Side-chain swaps in a minibinder against a globin-sensor domain

The binder covered a largely nonpolar helical face of a globin-sensor domain-containing protein, bordered by charged residues, the target's N-terminal segment and a loop rich in proline and histidine. All structures and binding outcomes here were computational predictions, and none was measured.

Target sequence: MAQVIDWPGRMQELADFVGLDQDGLELIQATREVVLAHGEELTASVYDNFLEFPESRRFFTDEHGDVNEDRLTRRKHSLMRWLRGSIDFQMDEDYPIRVLAMGIVHSHPPLHRSHLGSVPARFMIGTISYIQSAVADLLRREMDDPDLAMRAAAAWNKMLMLQLDIMLAGYVNEVPNEPVAGGPQYTGPGAE

Starting binder, 81 residues: SEEEEDEELMDYLTRVAKDMIEFLVEEFDITDPEDLLFYLRLLLKAIMPKAKGKDAKRNKKQKKKALKQFRKLIKNYLKNN

Here is the predicted structure of the unmutated complex.
């Protein structure tokens, strides 16, 4: 058989390593009502943050420096759909490929926007960190059980790292723009 | 058999490509056929890395077949949507 990368298997292997099991997935799913009730505010704050920094803002402005409101609205809706998909996170054949596609699209601009260059991987990493922090704060504020909120936030972090691993693979597979290493590599103490 | 394995691979790549086209259009507003093919080519490289020896020739043949199929899938999707 022709060699095919097993992206679902890669995601499962990392899930085992970080300890994201069925209990963890159920913790994430238990946050559904709280997170979705604040989903529009959360997704809006992500893009408001992008607009605050010139290096990320430029991906949402036209030639004159004006924000493309149509495009911004569609990106917020896409982020909301991503949020729902993350709450209903499943280790199936298709989801890891969609995550890989997100990395590929952000690292390889379409031909009509090729002048913008790739979205730097550090913004992808930073966005995941931003979302994790926002979700953790939300759960702390809104859930009655602080221990449950903390465990759910930890499960969210593990799941977000699974997605980040695959997204970053989309950045480095085809065309590294610079010799800078993509994501972190850790081989453990004494691996040298 | 190799023929059955090649058919299974092509069925898999076809399913993945259909899902990917829909995803690119709906989530990223990518509707230009050449942009869609550009991303499908990158995805194909990520799924089927370069192999060596006899496997390299077989993989290259299957990738070329897949790309021809992807063009058809793009045309069909855009006509029907």

The binder's first two helices made most of the interface. In each round, a script swapped binder residues in the current lead, the best design up to that point.

Round 1 combined Asp29Tyr and Tyr39Phe. Loop residue Asp29 had formed a salt bridge with target Arg74, while Tyr39 in helix 2 lay against target Ile104, Val105, His108 and Pro110 and hydrogen-bonded to the His108 backbone. The pair was predicted to be tolerated and was not kept. Both polar links disappeared, but the new rings retained most of the packing, which may have sufficed.

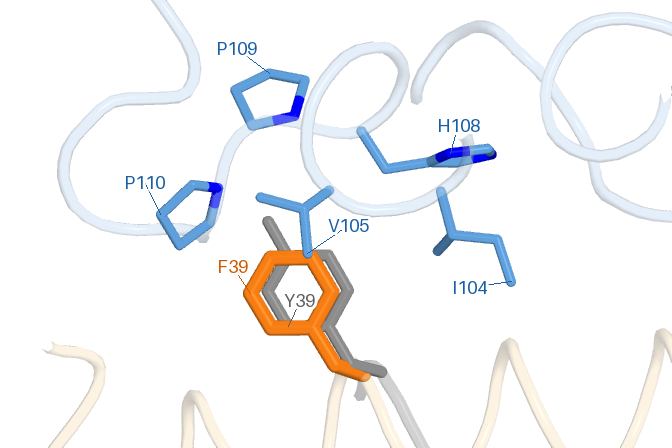
Tyr39Phe beside target Val105, His108 and Pro110, with the old side chain gray, the new one orange and target residues blue. Dashes in these pictures mark polar contacts in a single prediction; the discussion ignores those that don't recur across predictions.

Round 2 paired Tyr39Leu with Phe28Met in helix 1, where phenylalanine had touched target Met102, Val105 and His106. Predicted binding was about the same, so the current lead stayed. Both new residues touched target Val105, and Leu39 also reached Pro110. Added packing by binder Val16, Leu24 and Phe38 perhaps offset the missing rings.

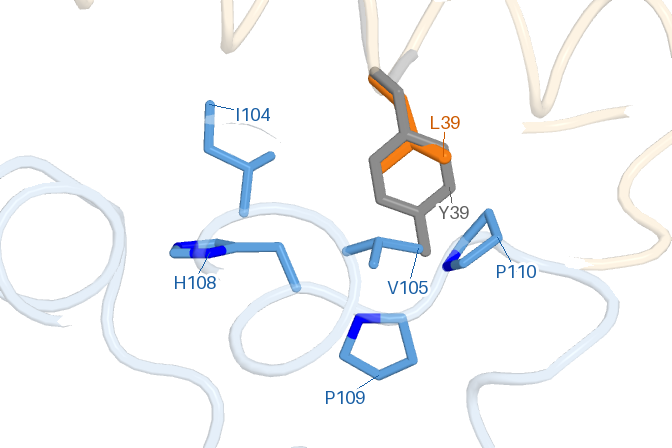
Tyr39Leu with target Ile104, Val105, His108 and Pro110.

In round 3, Phe38Glu replaced a helix 2 ring that had rested on target His108. The swap was predicted to be tolerated but was not adopted. Glutamate found no stable partner, suggesting that the ring had contributed little.

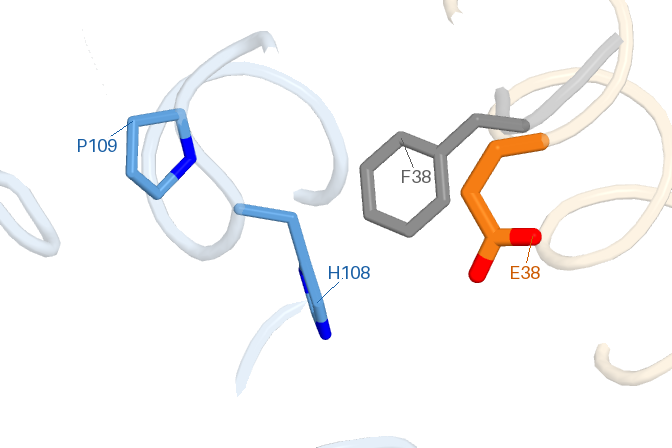
Phe38Glu near target His108 and Pro109.

Round 4 tested Glu27Ile in helix 1, where glutamate had hydrogen-bonded to target Ser78 and paired with Arg81. The prediction was neutral, leaving the current lead in place. Isoleucine kept a backbone bond to Ser78 and leaned on Arg81, while a new salt bridge from binder Asp19 to target Arg98 possibly compensated for lost charge pairing.

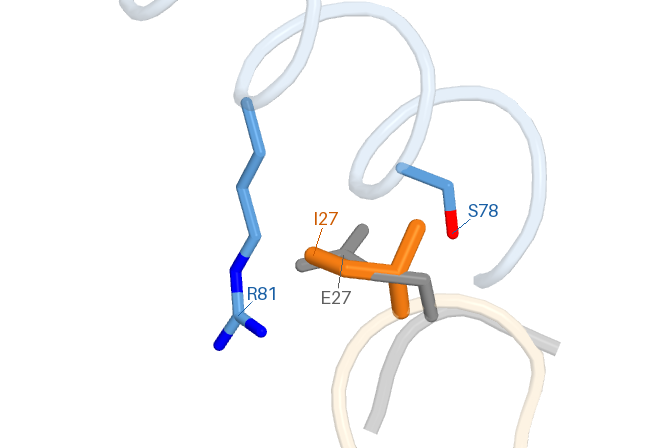
Glu27Ile beside target Ser78 and Arg81.

Round 5 introduced Phe23Met and Met48Ile. Phe23 in helix 1 had covered target Arg98, Ala101 and Met102, whereas loop residue Met48 only grazed the target's N-terminus. These swaps were predicted to be tolerated and were set aside. Met23 still reached Ala101, perhaps preserving enough packing, and Ile48 remained peripheral.

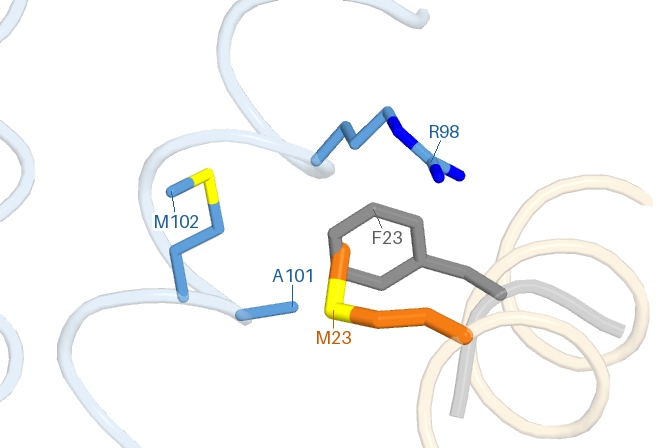
Phe23Met with target Arg98, Ala101 and Met102.

Round 6 made Pro49Lys in the loop after helix 2, where proline had touched target Ile5. It was predicted to be advantageous, and this design became the current lead. Lysine lay along target Gln3, Val4 and Ile5, hydrogen-bonded to the Ala2 backbone and paired backbone to backbone with Gln3. Binder Leu9 and Tyr12 also gained packing on that segment. Proline is rigid and lacks an amide hydrogen, so replacing it probably allowed the two chains to pair.

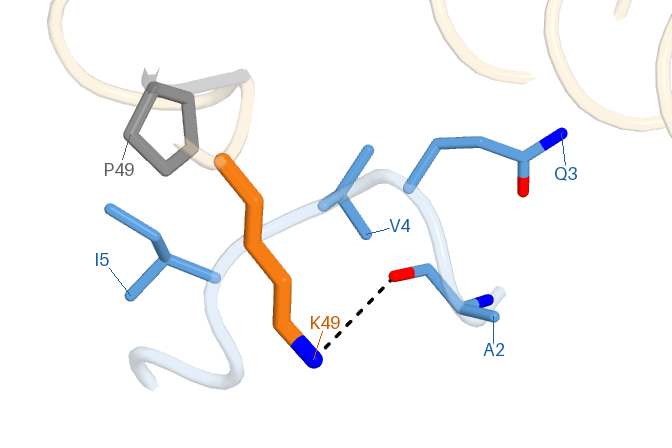
Pro49Lys alongside target Ala2, Gln3, Val4 and Ile5.

Round 7 combined Asp35Tyr and Phe38Ile in helix 2. Asp35 had touched target Pro110 and bonded to the Leu111 backbone, and Phe38 now contacted target His108 and Leu111. Predicted to be damaging, the pair was discarded. Tyr35 made packing contacts and hydrogen bonds along target Pro109 to Leu111, but Ile38 had no lasting contact, and binder Asp29 lost its links to target Arg74 and Arg75. The bulky tyrosine may have shifted the binder, although neither swap was tested alone.

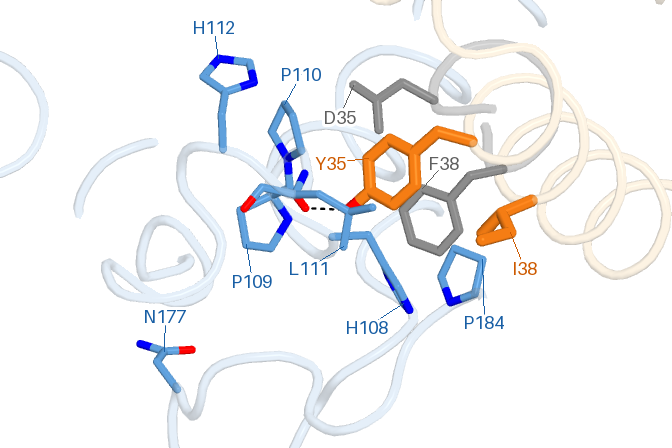
Asp35Tyr and Phe38Ile by the target loop from His108 to His112.

Round 8 brought Glu27Gln and Phe38His. Glu27 had engaged target Ser78 and Arg81, and Phe38 had rested on target His108 and Leu111. Together they were predicted to be advantageous, and both joined Lys49 in the current lead. Gln27 gave up the salt bridge but hydrogen-bonded to both the side chain and backbone of Ser78, while its own backbone bonded to Arg81. His38 kept the Leu111 contact and bonded to the target Pro109 backbone. Binder Asp19 and Met20 also gained contacts with target Arg98. Neutral hydrogen-bond donors plausibly suited the exposed backbone at these sites, but the credit could not be divided.

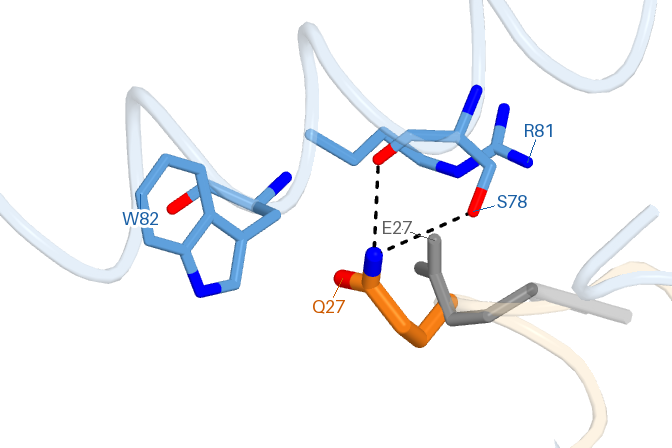
Glu27Gln with target Ser78, Arg81 and Trp82.

Round 9 tested Glu26Lys in helix 1 with Ile47Leu in helix 2. The Glu26 backbone had bonded to target Arg81, and Ile47 had touched target Val4 and Ile97 while pairing with the Ile5 backbone. Predicted binding hardly moved, and neither swap was retained. Both backbone bonds survived, probably because they depended little on the side chains.

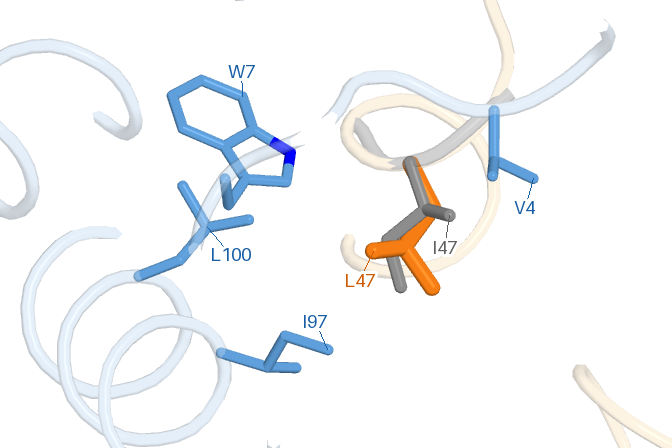
Ile47Leu among target Val4, Trp7, Ile97 and Leu100.

Round 10 applied Ile47Leu alone, at the same contact with target Val4 and Ile97. It was predicted to be tolerated, and the current lead stood. Leucine lost Val4 but held Ile97 and the backbone bond to target Ile5, suggesting that either branching pattern fitted.

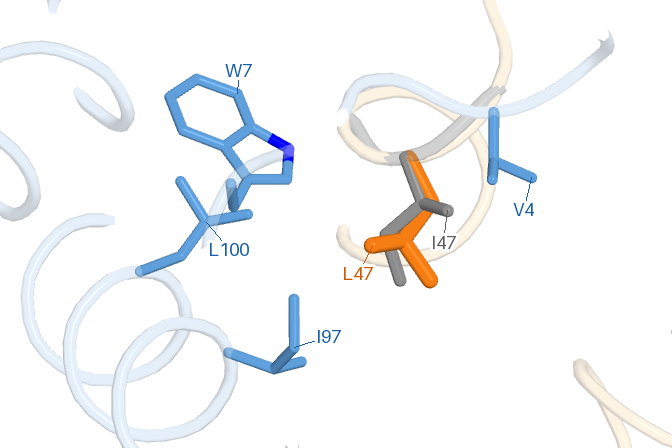
Ile47Leu as a single swap, near target Val4 and Ile97.

Round 11 made Asp19Ser and Phe23Tyr in helix 1. Asp19 had paired with target Arg98 while sitting near the like-charged Asp94, and Phe23 had covered target Arg98, Ala101 and Met102. The computed outcome was neutral, and the pair was dropped. Ser19 hydrogen-bonded to Asp94, and Tyr23 bonded to the Arg98 backbone while keeping most of the packing. These bonds and reduced repulsion may have balanced the lost salt bridge.

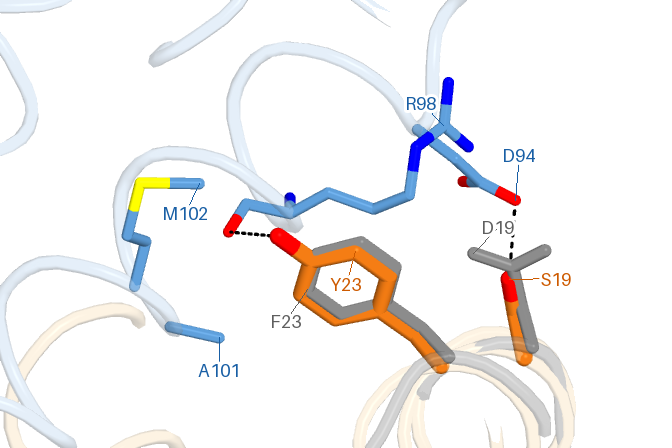
Phe23Tyr and Asp19Ser with target Asp94, Arg98, Ala101 and Met102.

In round 12, Ala46Lys lengthened a helix 2 residue that had touched target Leu100 and bonded through its backbone to Trp7. This was predicted to be tolerated and was not carried forward. Lysine kept those contacts, reached target Ile104 and Gly170, and bonded to the Ala169 and Val172 backbones. The extra contacts did not explain the unchanged outcome.

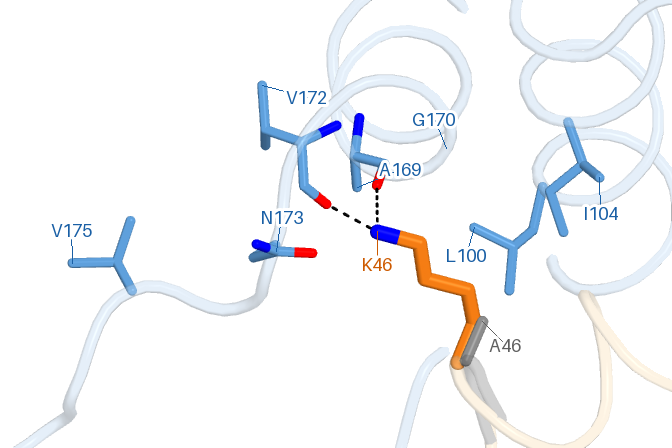
Ala46Lys near target Leu100, Ile104, Ala169 and Val172.

Round 13 tried Glu26Lys alone, at a position linked to target Arg81 only through its backbone. The charge reversal was predicted to be tolerated, without displacing the current lead. That bond persisted, and the side chain apparently played little part in the interface.

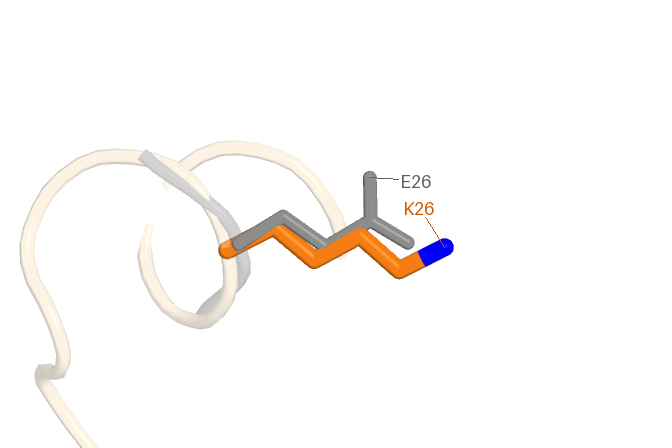
Glu26Lys, with no target residue near enough to be drawn.

Round 14 combined Leu24Tyr and Lys49Arg. Leu24 in helix 1 had only brushed target Val105, while Lys49 ran along target Ala2 to Ile5. With predicted binding essentially unchanged, neither was kept. Tyr24 settled against target Ala101 and Val105, although binder Asp19 lost its salt bridge. Arg49 preserved the backbone pairing with target Gln3, consistent with that pairing mattering more than lysine itself.

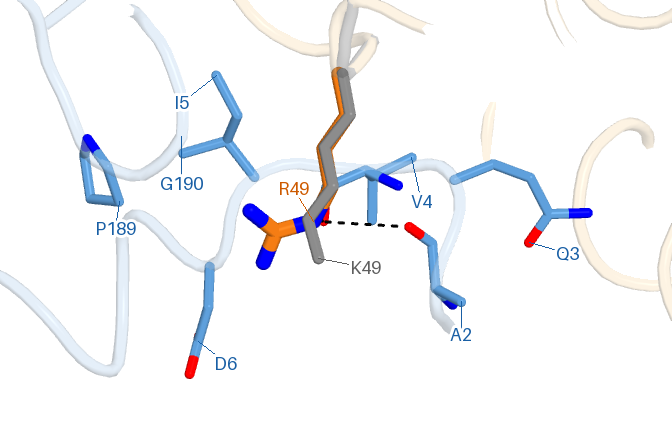
Lys49Arg alongside target Ala2 to Asp6.

Round 15 made Phe23Leu, replacing the ring that lay over target Arg98, Ala101 and Met102. The swap was predicted to be damaging and was rejected. Leucine scarcely reached those residues, binder Asp19 lost its salt bridge to Arg98, and binder Met20 lost contact with target Ile97 and Arg98. Since methionine and tyrosine had been tolerated in paired swaps, insufficient reach seemed a likelier cause than lost aromaticity.

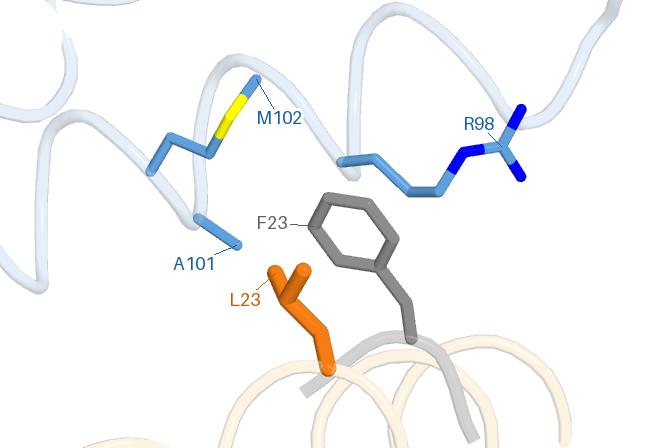
Phe23Leu with target Arg98, Ala101 and Met102.

The best design overall carried Glu27Gln, Phe38His and Pro49Lys. Its predicted advantage over the start was large, and its interface was modelled with confidence.

Final binder: SEEEEDEELMDYLTRVAKDMIEFLVEQFDITDPEDLLHYLRLLLKAIMKKAKGKDAKRNKKQKKKALKQFRKLIKNYLKNN

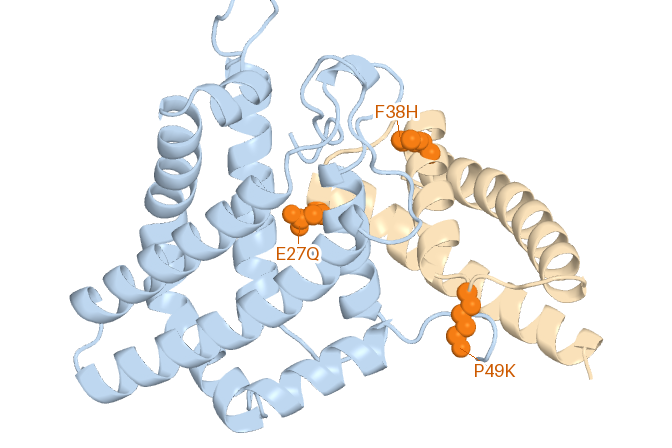
The final complex, with the target pale blue, the binder pale orange and the side chains that differ from the start as orange spheres.

The predictions favored a nonpolar core, with binder Met20, Phe23, Phe28, Tyr39, Leu42, Leu43 and Ile47 covering the target helix from Ile97 to His106. Binder position 23 called for a ring or a long, flexible nonpolar side chain. At the edges, they favored hydrogen bonds to the target backbone: lysine or arginine at binder position 49 along the N-terminal segment, and Gln27 together with His38 at target Ser78 and Pro109. The binder choices to avoid were proline at 49, leucine at 23, and tyrosine at 35 combined with isoleucine at 38. Lysine at 26 or 46 brought no predicted benefit, even where it added contacts.